Researcher: How does a binder grip a site where exposed hydrophobic side chains lie among charged ones and open backbone groups? The target is a bacterial SH3b domain-containing protein.

Target sequence: MKKIDRNYYIFIFSVLVFSSFPTKIYTNENINFLTLKNSEVNLRQGPSFEYPIKLIYKKKYLPVIILDKSEAWRKISDFEKNSGWIHISQLSKIKSAINIKKHSIIYKKPTIFSKPIAKLEIGRLMLVKKCKDEWCKIKTGSFNGWINKSYLWGKIK

Starting minibinder: SNAIKLRFEQNGLKSPVQLIEQAEAASGGKALTEAEAMKILDKWFAKNEKQYLRERDRAGERERETERERERELAQMRDNFRSLLRILFSPPAQ

Predicted starting complex, target first:
Amino acid sequence: MKKIDRNYYIFIFSVLVFSSFPTKIYTNENINFLTLKNSEVNLRQGPSFEYPIKLIYKKKYLPVIILDKSEAWRKISDFEKNSGWIHISQLSKIKSAINIKKHSIIYKKPTIFSKPIAKLEIGRLMLVKKCKDEWCKIKTGSFNGWINKSYLWGKIK
Amino acid sequence: SNAIKLRFEQNGLKSPVQLIEQAEAASGGKALTEAEAMKILDKWFAKNEKQYLRERDRAGERERETERERERELAQMRDNFRSLLRILFSPPAQ
Repeated sequence: MKKIDRNYYIFIFSVLVFSSFPTKIYTNENINFLTLKNSEVNLRQGPSFEYPIKLIYKKKYLPVIILDKSEAWRKISDFEKNSGWIHISQLSKIKSAINIKKHSIIYKKPTIFSKPIAKLEIGRLMLVKKCKDEWCKIKTGSFNGWINKSYLWGKIK
Repeated sequence: SNAIKLRFEQNGLKSPVQLIEQAEAASGGKALTEAEAMKILDKWFAKNEKQYLRERDRAGERERETERERERELAQMRDNFRSLLRILFSPPAQ
């Protein structure tokens, strides 16, 4: 999370000005997301307990994309493109996302004219209560409010 | 109100955050100070206050709204934008 390059974020914003190429618009509608069920989840190199652990996730509800399955195992990819296998008992359907936009603001109402509550860093994890139009209602730490849907990467439906 | 929101979007600015980012990009990425950002916001708000009132009048909405109600709405919007800039120049939430 801390290693996300600010230049990458600025580059994404700048690409909207370069009209010769289609801008990749993030959407969760056709992507199969799940979230981590526990605060410690092993990512293994293969679909059994006999495969070595590649890394250990420490963030409950971290969203992951489901790429493949083998019996009770799921091949996943996280936002940083780490890939591996997780046992289905460690996966959840709880809606959760991370912030991928610099200067993301939580608002009291789903409008930029309402009271701002907090600024989030890139990589901040949040629970997603519901989404309507361009906004999602979220909870992160002690903060509740609305954030722009396009700033989220994860399971929002 | 929706009219003010529509005017922001028609000027190509979706929020004060985008206004600051556009100003920084125009100056080669040089980071603004909070004071500079507040000055830009005040100038932008003053310009758009007049445009908001013109669009309300053009839409045929008569001046039945008391001057006090109008001033309160604009003051609240200004306060919200100033709070946004203070948050932007503060550390991210923990």

Modeller: Nothing here is measured in a lab; structures and outcomes alike are computed. The binder has 94 residues, so higher numbers always belong to the target. Its third helix lies across Phe113, Pro116 and Ile105, and its tail hydrogen-bonds to Lys119 and Arg124.

Researcher: In helix 3, Phe81 touches Phe113. In the tail, Ala93 touches Phe143 and bonds through its backbone to Lys119 and Arg124. Is predicted binding preserved with tryptophan in place of Phe81 and tyrosine in place of Ala93?

Modeller: No, it's predicted to fall, and no reliable pose emerges. Either larger ring might crowd the interface.

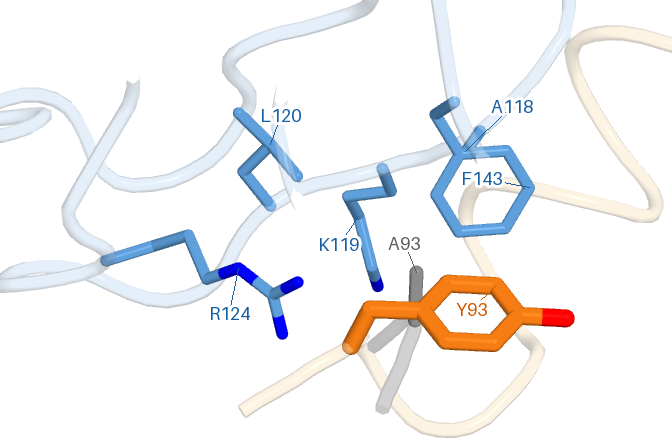
Tyrosine in place of Ala93, near Lys119, Arg124 and Phe143, with the old side chain gray, the new orange and target residues blue. Throughout, dashed lines are the polar contacts of just the one model drawn; the description keeps to bonds found in a majority of the models.

Researcher: In helix 3, Asn80 hydrogen-bonds to Phe113's backbone and touches Ser114, while Leu84 rests on Ile105 and Pro116. Suppose we have threonine in place of Asn80 and phenylalanine in place of Leu84. Is that a poorer predicted binder?

Modeller: Yes, a poorer one, of uncertain placement. Threonine may be too short for that bond, or phenylalanine too bulky.

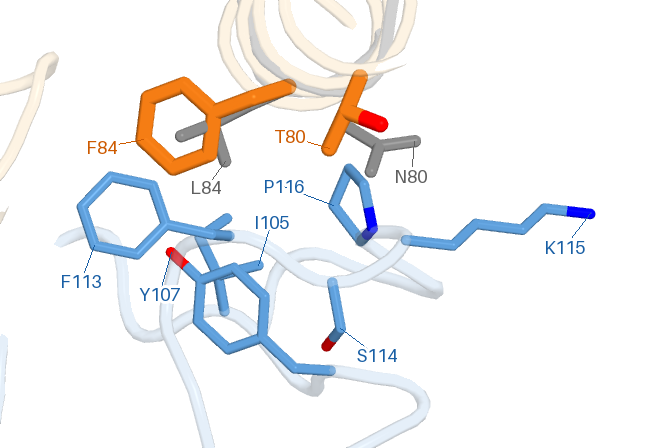
Threonine in place of Asn80 and phenylalanine in place of Leu84, near Ile105, Phe113 and Pro116.

Researcher: At those same contacts, does predicted binding get worse or better with threonine in place of Asn80, isoleucine in place of Phe81 and tyrosine in place of Leu84?

Modeller: Worse, most likely. There is no trustworthy pose to explain it, and the starting design remains the baseline.

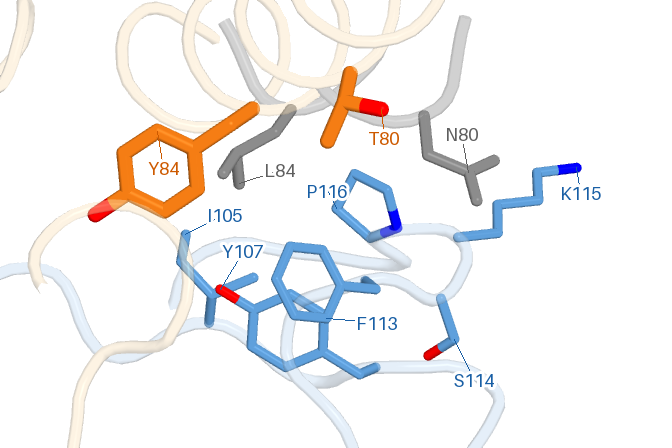
Tyrosine in place of Leu84 and threonine in place of Asn80, near Ile105, Phe113 and Pro116.

Researcher: Loop residue Glu9 has no steady contact. Leu88, in helix 3, touches His103 and Ile105, its backbone bonding to Lys119. True or false: tyrosine in place of Glu9 with phenylalanine in place of Leu88 loosens predicted binding.

Modeller: False; it's predicted to be far tighter, and this becomes the baseline. Tyr9 lies against Ile112 and Phe113, and Phe8 gains Ile112. Phe88 keeps His103 and the backbone bond but loses Ile105. Covering the target's hydrophobic loop plausibly helps, though this step doesn't separate the mutations.

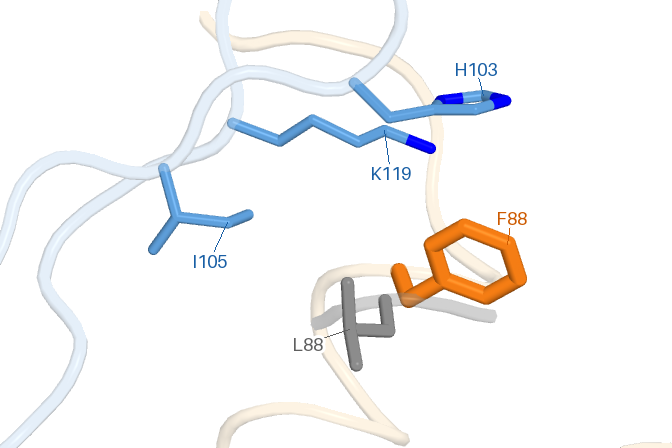
Phenylalanine in place of Leu88, near His103, Ile105 and Lys119.

Researcher: Ser83, in helix 3, touches Pro116. With threonine in place of Ser83 and leucine back in place of Phe88, is predicted binding stronger or weaker?

Modeller: Much weaker, as modelled. Thr83 keeps Pro116 and Leu88 regains Ile105, but Phe8 leaves Ile112 and Phe113, which may account for the loss.

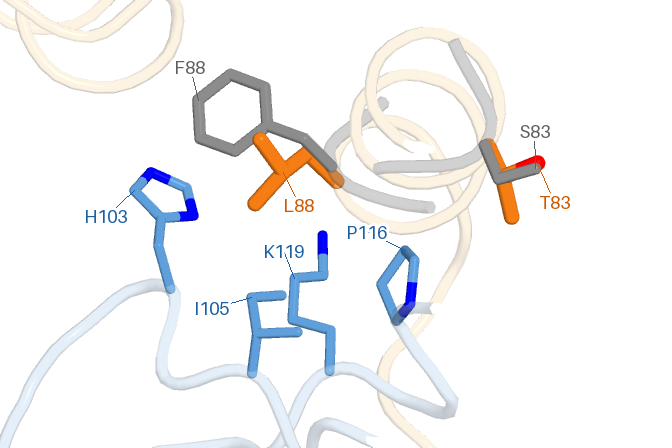
Leucine in place of Phe88 and threonine in place of Ser83, near His103, Ile105 and Pro116.

Researcher: Ile20, in helix 1, has no steady target partner. Does predicted binding survive phenylalanine in place of Ile20, again with leucine in place of Phe88?

Modeller: No, it's predicted to drop sharply, with no dependable pose. Losing the ring at 88 is a suspect, since the previous step shares that change.

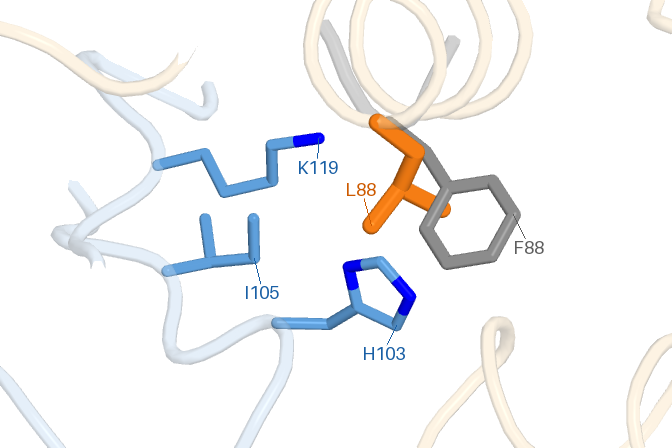
Leucine in place of Phe88, near His103, Ile105 and Lys119.

Researcher: Loop residue Lys5 touches Phe113, as Phe81 does; Ala25, in helix 1, makes no lasting contact. Would alanine in place of Lys5, isoleucine in place of Ala25 and tryptophan in place of Phe81 make a poorer predicted binder?

Modeller: Yes, a poorer one. Trp81 touches Ile112 and Phe113 and bonds to Ile112's backbone, but Ala5 only grazes Phe113, Phe8 loses Ile112, and Ile25 adds no contact. The lost packing may outweigh the new bond.

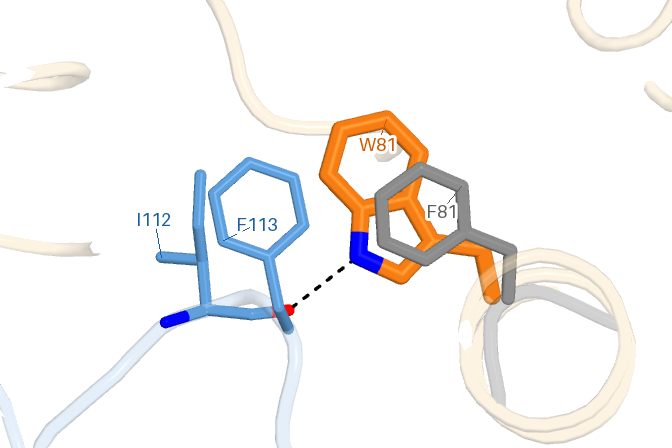
Tryptophan in place of Phe81, near Ile112 and Phe113.

Researcher: Glu49, in helix 2, also lacks a steady contact. Is predicted binding worse or better with alanine in place of Glu49, phenylalanine in place of Ile20 and leucine in place of Phe88?

Modeller: Better, most likely, and all three join the baseline. The binder shifts: Arg7 forms a salt bridge with Asp133, Gln10 bonds to Thr111 and Leu88 regains Ile105, while Lys5 and Phe8 leave the hydrophobic loop. Phe20 has no steady partner. The other two mutations fare badly without Ala49, so it makes the difference. It only brushes Phe113; perhaps removing a charge near that ring helps.

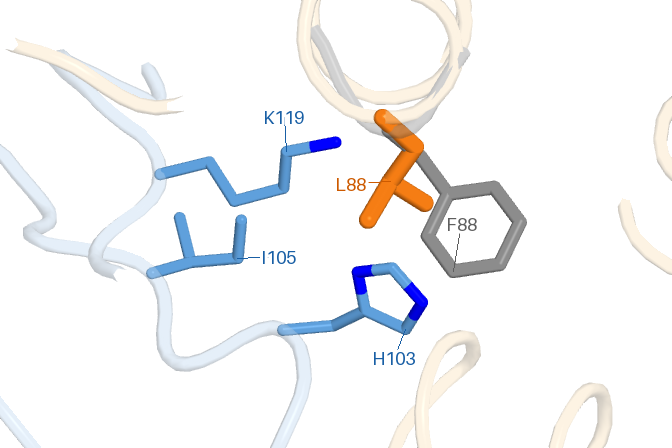
Leucine in place of Phe88, beside His103, Ile105 and Lys119.

Researcher: Loop residue Ser15 touches Ile112; Gln18, in helix 1, has no regular partner. With glutamate in place of Ser15 and leucine in place of Gln18, is predicted binding stronger or weaker?

Modeller: Far weaker in the prediction, with no settled pose. A charge beside Ile112 may be costly.

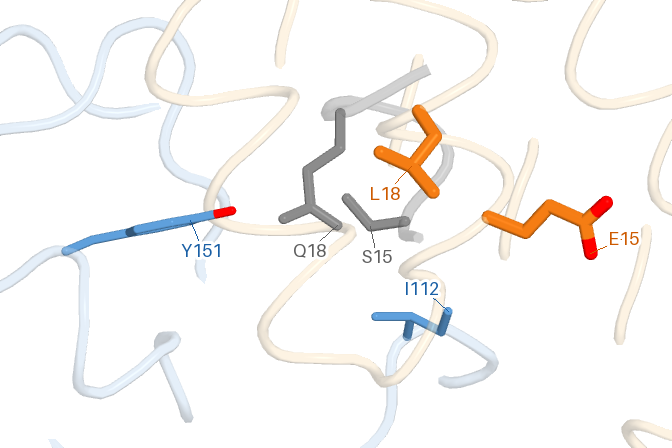
Glutamate in place of Ser15 and leucine in place of Gln18, overlaid on the earlier pose, with Ile112 and Tyr151.

Researcher: Loop residue Lys14 grazes Ile112, Leu84 covers Ile105 and Pro116, and terminal Gln94's backbone bonds to Arg124. True or false: arginine in place of both Lys14 and Gln94, with proline in place of Leu84, weakens predicted binding.

Modeller: True, greatly, and the placement is unreliable. Proline lacks the backbone hydrogen a helix needs, so it may distort helix 3.

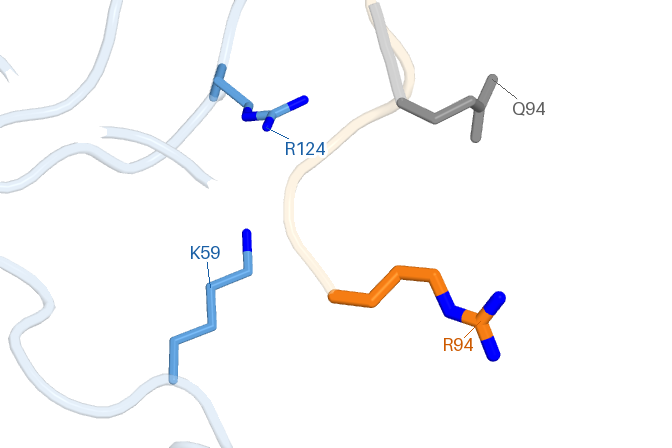
Arginine in place of Gln94, overlaid on the earlier pose, with target residues Lys59 and Arg124.

Researcher: In the tail, Pro92 rests against Lys119 and Glu121. Is predicted binding preserved with aspartate in place of Pro92 and valine in place of Leu84?

Modeller: No, it's predicted to decline. Val84 keeps leucine's partners and adds Tyr107, but Asp92 hardly reaches Lys119, and the binder shifts, losing its Asp133 and Thr111 bonds. Glu121 may repel aspartate, and valine generally suits helices less well.

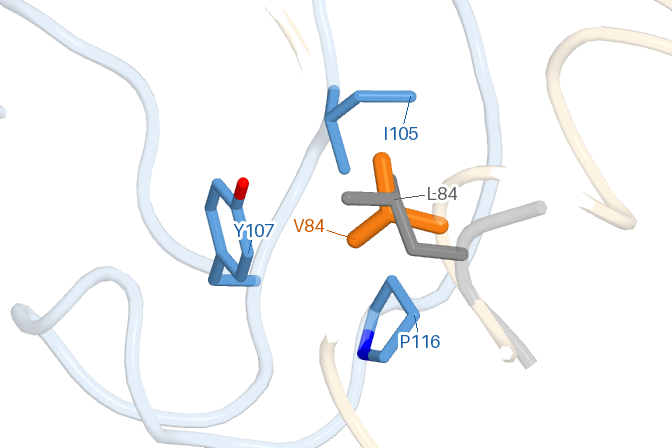
Valine in place of Leu84, near Ile105, Tyr107 and Pro116.

Researcher: Loop residue Leu32 makes no steady contact, and Ser83 meets Pro116. Suppose we have proline in place of Leu32 and threonine in place of Ser83. Is the predicted binder poorer?

Modeller: No, better, and both enter the baseline. Pro32 stays off the target and Thr83 keeps Pro116. Tyr9 gains Ile112, and Phe20 and Glu21 reach His103, while the Asp133 and Thr111 bonds go. Proline might help position helix 1, but neither mutation is isolated, and Thr83 also appears in a much poorer variant.

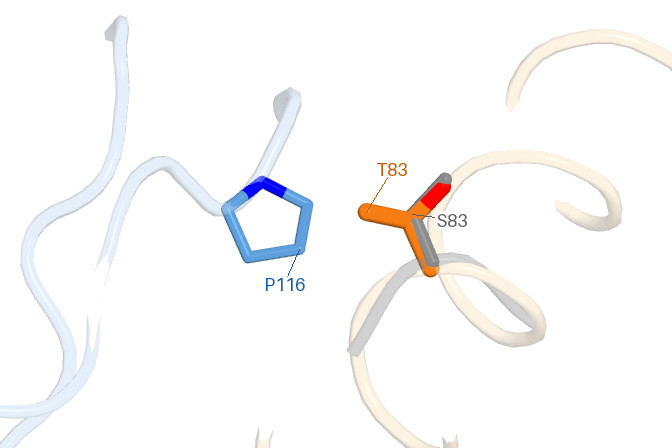
Threonine in place of Ser83, beside Pro116.

Researcher: Loop residue Phe8 now touches Phe113, and Pro91, in the tail, skims Lys119. Does predicted binding get worse or better with methionine in place of Phe8 and aspartate in place of Pro91?

Modeller: Most likely neither, so the baseline stays. Met8 has no steady contact, Asp91 still skims Lys119, and Ser15 replaces Tyr9 against Ile112. Other residues may cover Phe113 well enough.

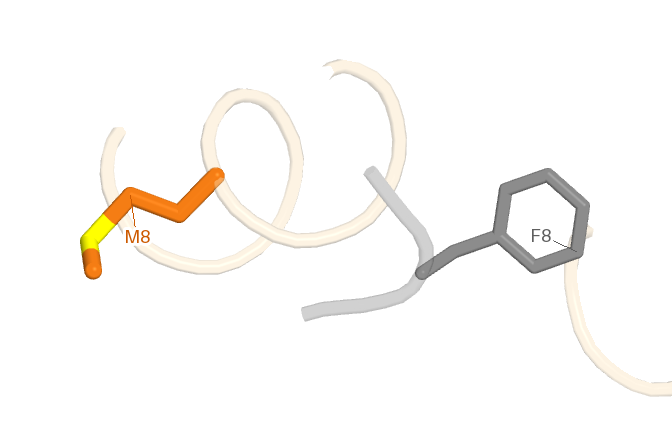
Methionine in place of Phe8, with the old binder overlaid on the new pose and no target residue close enough to draw.

Researcher: Thr83 and Leu84 share Pro116, and Leu84 also meets Ile105. True or false: tyrosine in place of each loosens predicted binding.

Modeller: True, by a wide margin, with no credible pose. Two large rings probably overfill the space beneath helix 3.

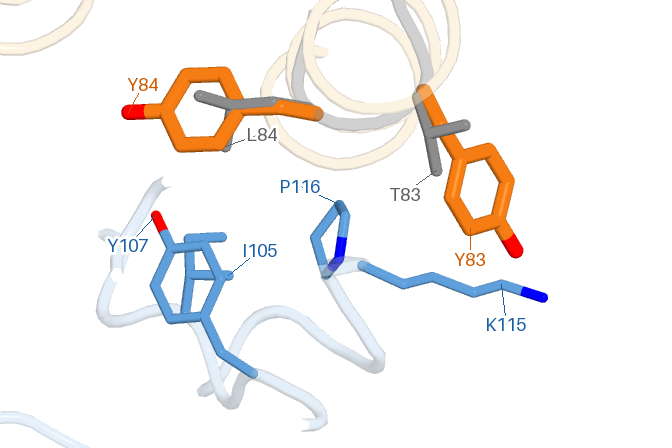
Tyrosine in place of both Thr83 and Leu84, near Ile105, Tyr107, Lys115 and Pro116.

Researcher: Loop residue Gln10 currently has no steady partner. With glutamate in place of Gln10, and again aspartate in place of Pro91, is predicted binding stronger or weaker?

Modeller: Neither; it's computed to be about equal, and the baseline stays. Glu10 bonds to Thr111 and Asp91 skims Lys119, but Tyr9 loses Ile112 and Ile87 loses its backbone bond to Lys119. These changes may cancel.

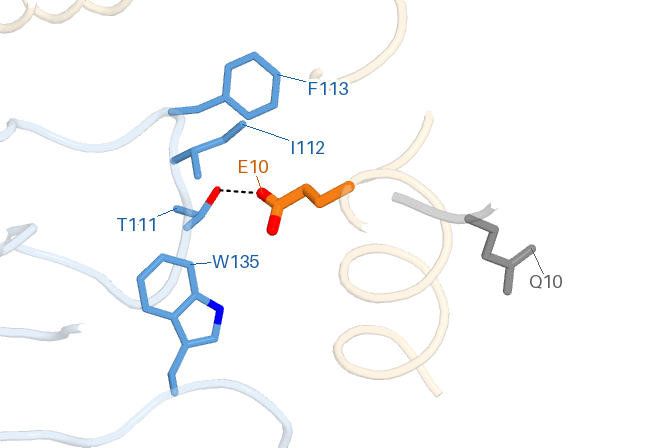
Glutamate in place of Gln10, with the old binder overlaid on the new pose, near Thr111, Ile112, Phe113 and Trp135.

Researcher: Which design is best overall?

Modeller: The one carrying Tyr9, Phe20, Pro32, Ala49 and Thr83, with a confident interface and far better predicted binding than the start: SNAIKLRFYQNGLKSPVQLFEQAEAASGGKAPTEAEAMKILDKWFAKNAKQYLRERDRAGERERETERERERELAQMRDNFRTLLRILFSPPAQ

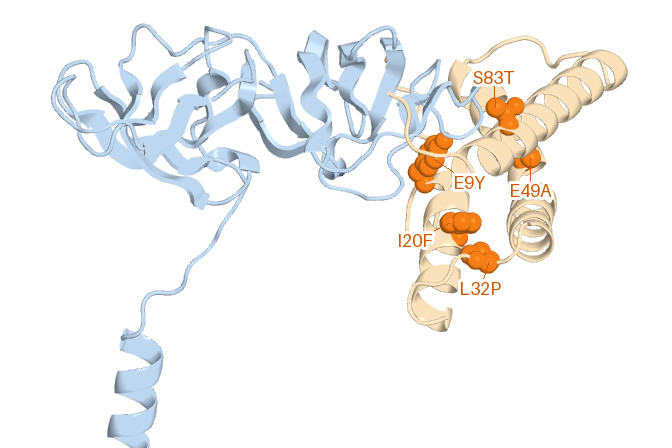
The final complex, with the target pale blue, the binder pale orange and side chains that differ from the start as orange spheres.

Researcher: What does this target want from a binder?

Modeller: The predictions favor hydrophobic, largely aromatic cover for Ile112 and Phe113, here from Phe8, Tyr9, Trp44, Tyr52, Met77 and Phe81, with alanine preferred to glutamate at 49. Helix 3 supplies Asn80's hydrogen bond and modestly sized Thr83, Leu84 and Ile87 around Pro116. Phe20 and Leu88 meet His103, though the preference for leucine or phenylalanine at 88 depends on the surrounding design. Glu24 pairs with Lys102, and backbone groups from Ile87 onward hold Lys119 and Arg124.

The predictions lean against replacing Leu84, threonine at 80, tryptophan at 81, and acids at 15 or 92, though each warning comes from mutations made in combination.